Student: The target is a flavin reductase like domain-containing protein from Caulobacterales.

Target sequence: MADGTAAASELPGDACEVVRLWPPVDEIAFRDGLAKLASGVAVVACWTPDGPRGLLVSSVTGLSSDPPRILFCVRKAAAAHGALLAAEAVSLSILADGDGLEAERFSRSDLAPERFGPESWTLEPLSPPDYREALVSLSGPVCCRIDAATHTIFILDVSGARARQGDPLVYFERGFRNLA

Starting binder: SEAAMRELLKTPFFRELFREFLRREREALREDAEDDAITFDEYLEIAREIAGGEVDVDANEDGLKNLWIDLVLR

Folding the sequences together gives this model.
Amino acid sequence: MADGTAAASELPGDACEVVRLWPPVDEIAFRDGLAKLASGVAVVACWTPDGPRGLLVSSVTGLSSDPPRILFCVRKAAAAHGALLAAEAVSLSILADGDGLEAERFSRSDLAPERFGPESWTLEPLSPPDYREALVSLSGPVCCRIDAATHTIFILDVSGARARQGDPLVYFERGFRNLA
Amino acid sequence: SEAAMRELLKTPFFRELFREFLRREREALREDAEDDAITFDEYLEIAREIAGGEVDVDANEDGLKNLWIDLVLR
């Protein structure tokens, strides 16, 4: 077991002190540490019968070169989570340093009505919604969805890719940053 | 607002706010809710419930917004 955590269904469930040899760290200490992990940010988007859905994610990482795969993580509490669970195909639009407004629109659920403006998004029914100015646009079917407690891990088989010149939008110390 | 955020991070108020946010979020998931995560307005309501006389929530709204975005983004 890649381990320190028990499989929930097979552990007896008793809170023995010996069973807790690897107790979870304090949540605040963990979040303070996580704040030091600089990341890019991306909008993940898909179609539903009622229109496009998406959100900003910071938990994005390349996974495999052959086959080409990337993963991203979505909080189960996010409004778009159900849509992404149901979607066949997803786009992942990595944001550039000029995309602060798009990052804000997709990180705040109260700004959801401002999302997917046709001036910036290609909204064609046979492809996931696509941010035209993305630094990198990746798209394809979801091959795996893995329950990871507060989040679901989505693994994307990448079938389409394009990239342009530019610098990334970075998330670091609880804020959006540009490269120096 | 970033300076305000950093000052809030140092306070017992933030520790309590963070734990209460997580508690309410877990409760929503246990009920199989299909609704949105806790909105910023709801986060501010939680902050006001927790604030003693030592934290002016309205004056700290921009710092609290950054903290809420971090909670939902990460």
């Amino acid at each position: 077991m890649a381990d320190g955590t028990a499989a929930a269904s097979e552990l007896p469930g008793d809170a023995c002190e010996v069973v807790r040899l690897w107790p979870p760290v304090d949540e605040i200490a963990f979040r303070d540490g996580l704040a030091k992990l600089a990341s890019g940010v991306a909008v993940v988007a898909c179609w539903t019968p009622d229109g496009p859905r998406g959100l900003l994610v910071s938990s994005v990482t390349g996974l495999s070169s052959d086959p080409p795969r990337i993963l991203f993580c979505v909080r189960k509490a996010a409004a778009a989570h159900g849509a992404l669970l149901a979607a066949e195909a997803v786009s992942l639009s990595i944001l550039a340093d000029g995309d602060g407004l798009e990052a804000e629109r997709f990180s705040r659920s109260d700004l959801a009505p401002e999302r997917f403006g046709p001036e910036s998004w290609t909204l064609e029914p046979l492809s996931p919604p696509d941010y035209r100015e993305a630094l990198v646009s990746l798209s394809g079917p979801v091959c795996c969805r893995i329950d990871a407690a507060t989040h679901t891990i989505f693994i994307l088989d990448v079938s389409g890719a394009r990239a342009r010149q530019g610098d990334p939008l970075v998330y670091f110390e609880r804020g959006f940053r540009n490269l120096a | 607002s970033e300076a305000a955020m950093r000052e809030l991070l140092k306070t017992p108020f933030f520790r309590e706010l963070f734990r209460e946010f997580l508690r309410r979020e877990r409760e929503a998931l246990r009920e199989d809710a299909e609704d949105d995560a806790i909105t910023f307005d709801e986060y501010l309501e939680i902050a006001r419930e927790i604030a003693g006389g030592e934290v002016d929530v309205d004056a700290n709204e921009d710092g609290l917004k950054n903290l809420w975005i971090d909670l939902v983004l990460r």

Tutor: All structures and binding effects here are computed estimates, untested by experiment.

Student: The starting binder is our first template. Its Glu25 forms a salt bridge with target Arg75 and touches Ala77. Does E25Y raise, lower or preserve predicted binding?

Tutor: It lowers it sharply, leaving no reliable bound arrangement. A bulky ring may fit poorly where the flexible glutamate sits.

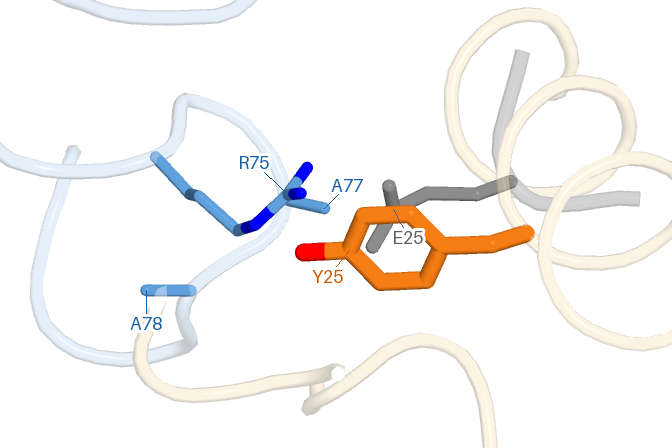
E25Y near target Arg75, Ala77 and Ala78, with the old side chain gray, the new one orange and target residues blue. The close-ups each come from a single predicted structure, whose polar contacts are dashed; only those that persist from model to model count as bonds in the text.

Student: Binder Arg15 touches target Ile28, Asp70 pairs with target Arg31 and Arg174, and Leu73 nestles among target Leu56, Val57, Ser58, Tyr171 and Phe176. Does R15W+D70E+L73Y impair binding?

Tutor: Yes, predicted binding is severely impaired, and the binder's placement becomes uncertain. Larger side chains may crowd the site, but no single mutation can be blamed.

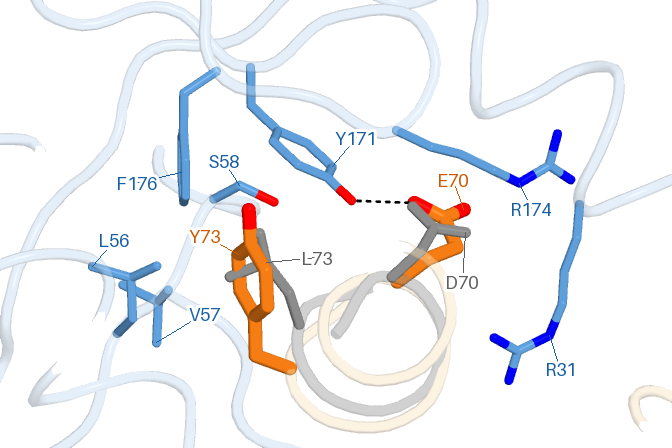
L73Y and D70E amid target residues including Arg31, Leu56, Tyr171 and Arg174.

Student: Binder Trp68 lies against target Arg108. Is W68S likely to be harmful?

Tutor: Yes, likely very harmful. No dependable complex emerges. An aromatic face suits arginine's flat, charged end, and serine is probably too small to substitute.

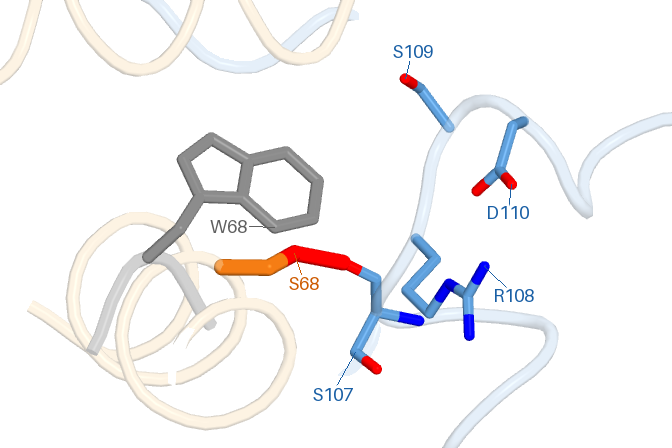
W68S beside target Ser107, Arg108, Ser109 and Asp110.

Student: Binder Leu9 contacts target Arg174, while Asp35 grazes target Ala77. Is L9E+D35I a better, worse or equivalent binder?

Tutor: Equivalent in the predictions, so the template stays. Glu9 keeps the contact and adds a salt bridge to target Arg174, while Ile35 remains peripheral. The cost of drawing charges out of water may offset the new pairing.

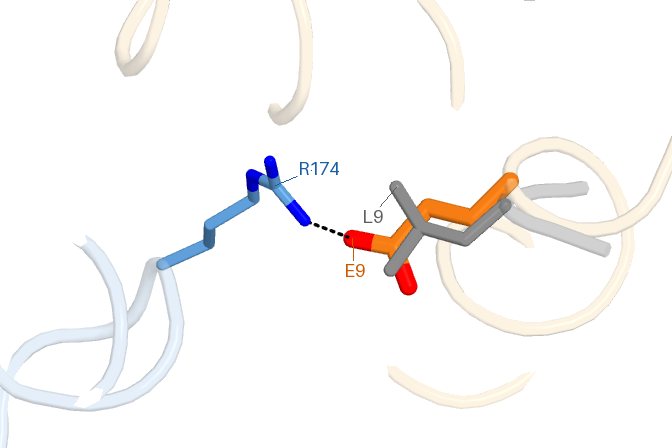
L9E next to target Arg174.

Student: Binder Phe18 rests against target Glu27, Ile28 and Arg31, and Trp68 against target Arg108. What does F18R+W68R do to binding?

Tutor: It lowers predicted binding greatly, with no trustworthy placement. Both mutations put positive charge near target arginines, so repulsion is plausible, though their effects cannot be separated.

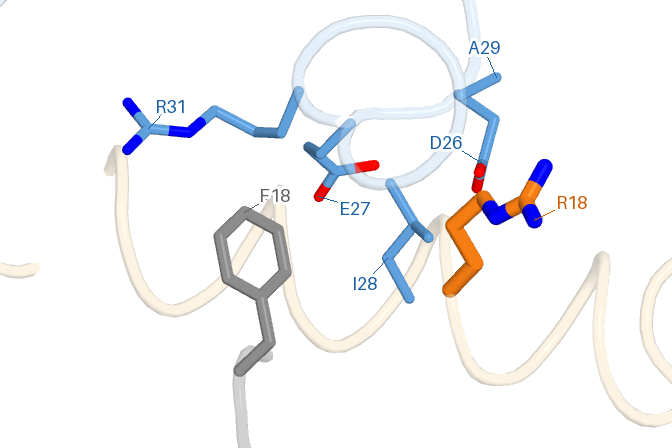
F18R laid onto the template's pose, near target Glu27, Ile28 and Arg31.

Student: Binder Glu2 pairs with target Arg177, Leu22 touches target Glu27, and Glu25 pairs with target Arg75. Does E2Q+L22K+E25W impair binding?

Tutor: Yes, modeled binding is impaired. Both glutamate bridges go, though Trp25 still meets target Arg75 and Ala77. Lys22 pairs with target Glu27 but approaches the positive Arg31. Binder Ala37 also loses its backbone hydrogen bond to target Ala77. Together, these costs seem to outweigh the gains.

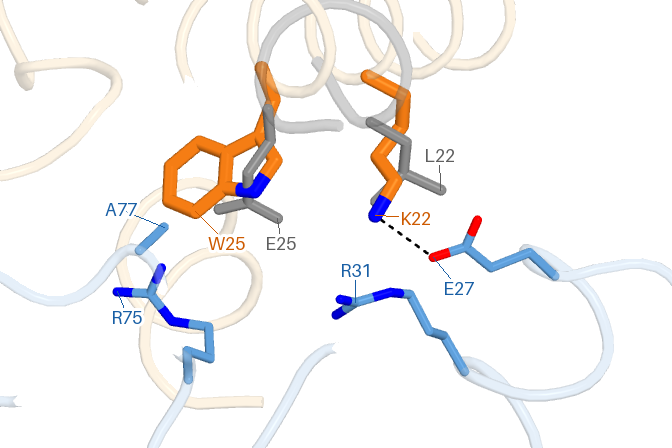
E25W and L22K with target Glu27, Arg31, Arg75 and Ala77.

Student: Binder Leu22 meets target Glu27, Asp36 meets target Ala79, and Leu73 occupies the patch around target Leu56. Is L22F+D36A+L73E likely to be harmful?

Tutor: Yes, likely harmful. The complex is too uncertain to read contacts from. Burying Glu73's charge in a largely nonpolar patch is one possible cause.

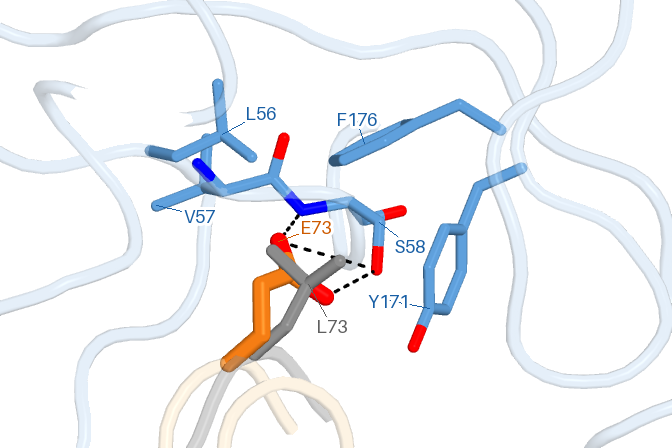
L73E among target Leu56, Val57, Ser58, Tyr171 and Phe176.

Student: E2K+E25I replaces the binder glutamates paired with target Arg177 and Arg75. Better, worse or equivalent?

Tutor: A far worse predicted binder, without a settled position. Lys2 may repel target Arg177, and the beta-branched Ile25 may suit its helix poorly. This variant cannot distinguish the two.

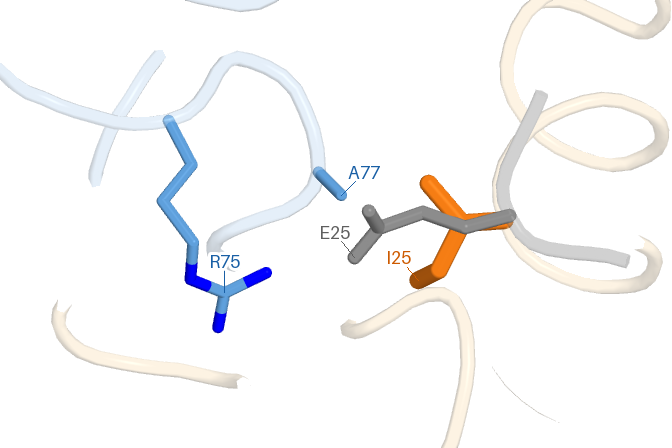
E25I beside target Arg75 and Ala77.

Student: Binder Leu67, in helix 4, only brushes target Arg174. Does L67Q raise, lower or preserve binding?

Tutor: It lowers predicted binding. Gln67 is just as marginal a contact, but binder Met5 loses target Arg174 and binder Leu73 loses target Phe176. Perhaps leucine helps hold the binder's own helices in position.

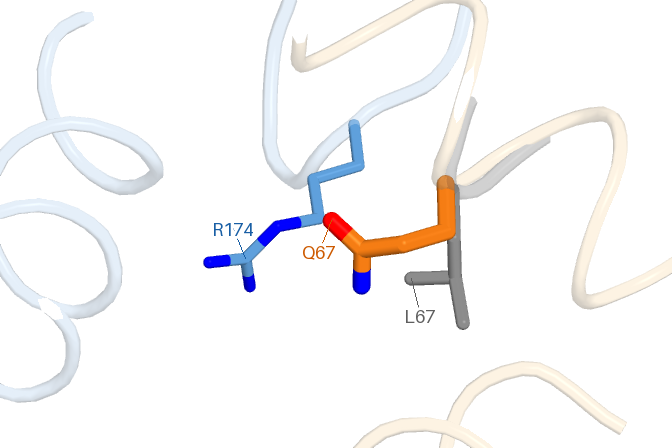
L67Q near target Arg174.

Student: Binder Phe40, in helix 3, has no consistent contact with the target. Does F40Y impair binding?

Tutor: No, it improves predicted binding and joins the template. Tyr40 lies against target Arg108 and Asp110 and makes a backbone-mediated hydrogen bond with Ser109. Tyrosine keeps the ring while adding a hydroxyl, which probably suits this polar loop.

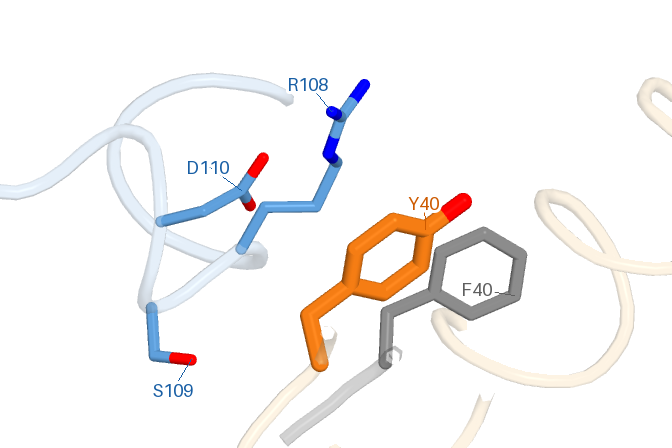
F40Y with target Arg108, Ser109 and Asp110.

Student: In this template, binder Asp70 hydrogen-bonds to target Tyr171 and forms a salt bridge with Arg174. Is D70S likely to be harmful?

Tutor: Yes, likely harmful. Ser70 still touches target Arg174 and has a backbone hydrogen bond with Arg31, but the salt bridge and the bonding to target Tyr171 vanish. A short, neutral hydroxyl apparently cannot replace the carboxylate.

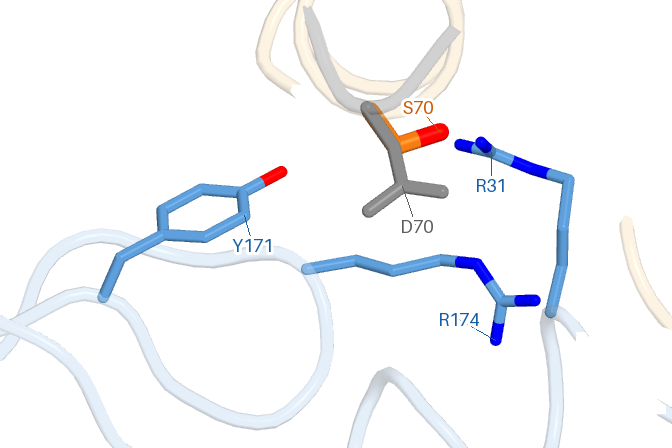
D70S among target Arg31, Tyr171 and Arg174.

Student: Binder Phe18 touches target Ile28 and Arg31, while binder loop residues Asp36 and Ala37 hydrogen-bond to the backbone of target Ala79 and Ala77, respectively. How does F18E+D36A+A37E compare?

Tutor: It is a better predicted binder, and all three mutations enter the template. Glu18 retains target Ile28 and forms salt bridges with Arg31 and Arg174. Ala36 rests on target Ala77, and Glu37 on target Ala79. Matching those arginines with an acid is an attractive explanation, but the loop mutations may contribute too.

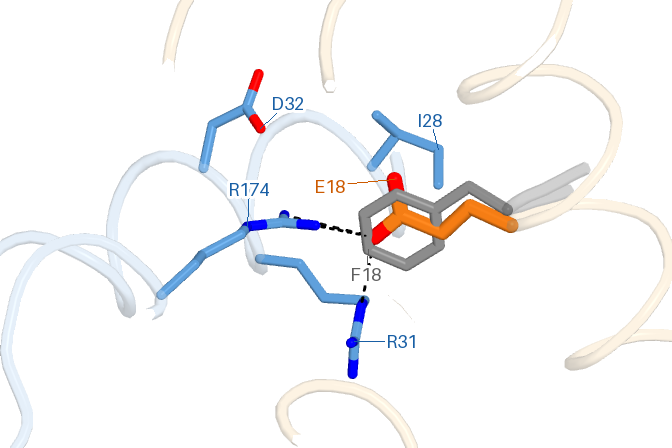
F18E with target Ile28, Arg31, Asp32 and Arg174.

Student: Binder Glu25 still pairs with target Arg75 and touches Ala77. Does E25L raise, lower or preserve binding?

Tutor: It roughly preserves predicted binding, and the template keeps Glu25. Leu25 loses the bridge and only skims target Ala77. The charge therefore seems dispensable in this template, and the earlier setbacks at this position may reflect side-chain shape or accompanying mutations.

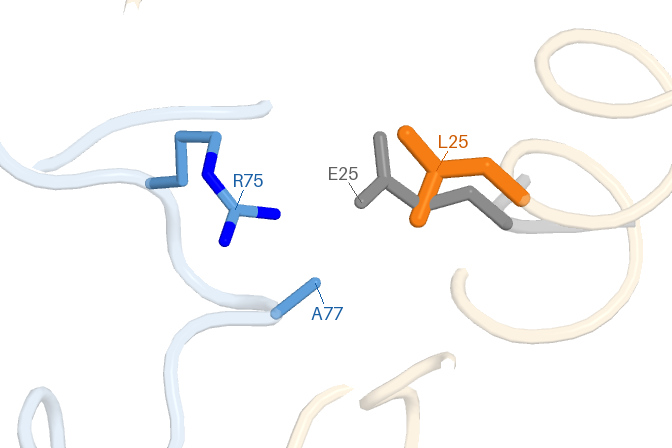
E25L beside target Arg75 and Ala77.

Student: Binder Glu2 lies against target Arg177 in a salt bridge. Does E2A impair binding?

Tutor: No, predicted binding is left intact, and the template is unchanged. Ala2 hardly reaches target Arg177. A bridge so near the chain's end is probably exposed to water and worth little.

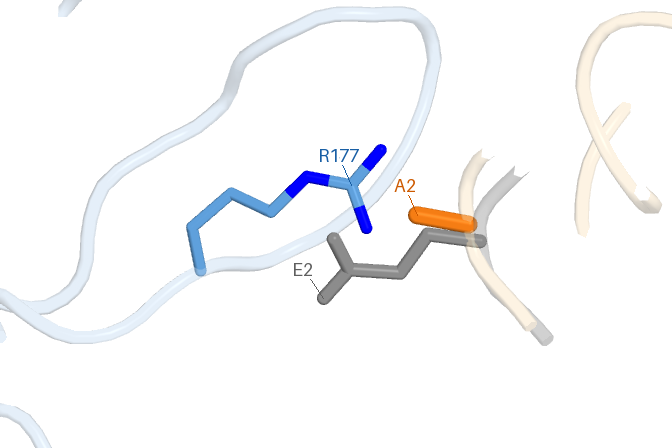
E2A next to target Arg177.

Student: Binder Leu73 sits against target Leu56, Val57, Ser58 and Tyr171. Is L73F likely to be harmful?

Tutor: Yes, likely harmful. Phe73 keeps those neighbors and adds a backbone hydrogen bond with target Ser58, while binder Val72 loses target Ser107. The contacts do not clearly explain the decline, though leucine's shape may simply fit better than a rigid ring.

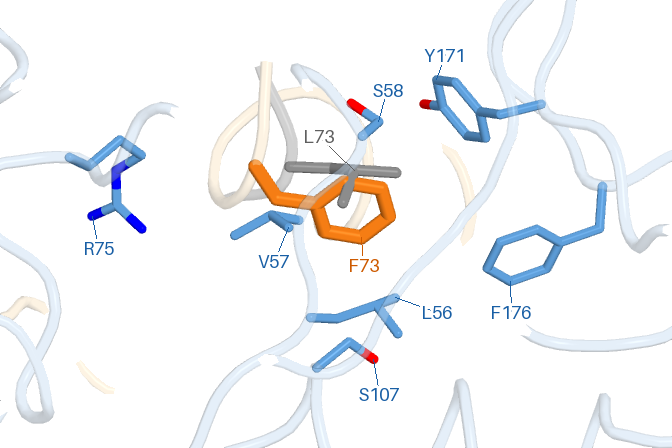
L73F amid target residues including Leu56, Val57, Ser58 and Tyr171.

Student: Binder Glu37 touches target Ala79, and Asn66 hydrogen-bonds to the backbone of target Arg174. Binder Arg74 bonds to the backbone of target Leu34 and also engages Tyr171 and His151. Is E37K+N66H+R74Y better, worse or equivalent?

Tutor: A worse predicted binder. Lys37 touches target Ala78 and Ala79, His66 loses its hydrogen bond, and Tyr74 keeps its neighbors but drops the bond to target Leu34. Losing these backbone attachments may be the cost, although no mutation is isolated.

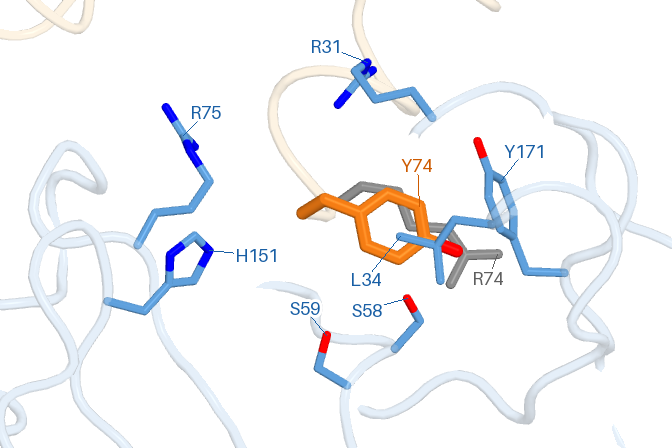
R74Y amid target residues including Leu34, His151 and Tyr171.

Student: Binder Arg6 pairs with target Glu173, while Trp68 leans on target Arg108 and bonds to the backbone of Ser107. Does R6Y+W68Y raise, lower or preserve binding?

Tutor: It raises predicted binding, and both mutations are kept. Tyr6 spreads across target Ala35, Lys36, Glu173 and Arg174 and hydrogen-bonds to the backbone of Asp32. Tyr68 stays on target Arg108 and bonds to Ser109. Each combines a broad ring with hydrogen bonding, so either or both may account for the gain.

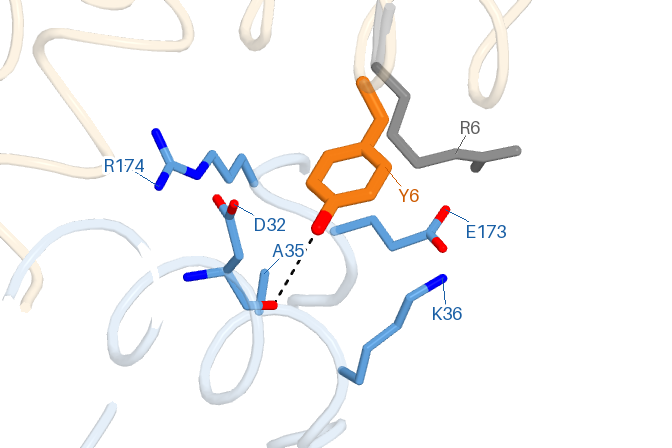
R6Y with target Asp32, Ala35, Lys36, Glu173 and Arg174.

Student: Which variant ranks best overall?

Tutor: That last one, which carries R6Y+F18E+D36A+A37E+F40Y+W68Y. It is predicted to bind far better than the start, with a confidently modeled interface.

Its sequence: SEAAMYELLKTPFFRELEREFLRREREALREDAEDAEITYDEYLEIAREIAGGEVDVDANEDGLKNLYIDLVLR

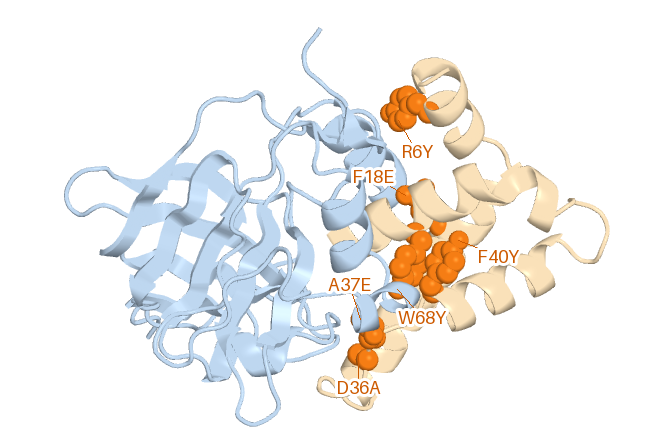
The whole final complex, with the target pale blue, the binder pale orange and side chains that differ from the start as orange spheres.

Student: What does this target want from a binder?

Tutor: The predictions favor an interface centered on binder helix 4. Leu73 supplies an aliphatic side chain for the patch around target Leu56, Val57 and Tyr171, and Asp70 an acid for target Arg31, Arg174 and Tyr171. An aromatic ring at binder position 68 covers target Arg108, while binder Asn66 and Arg74 add hydrogen bonds. Binder Leu67 seems worth keeping despite its minimal contact.

Around that center, they favor binder Tyr40 beside the target loop from Arg108 to Asp110. Binder Glu18, facing target Arg31 and Arg174, and binder Tyr6, reaching target Ala35 and Lys36, also look favorable, though each is supported only in combination. The salt bridges from binder positions 2 and 25 appear individually optional.

The predictions argue against serine at binder position 68 or 70, glutamine at 67, and aromatic rings at 25 or 73. Less directly, they discourage a charge at 73 and new positive charges facing the target's arginines.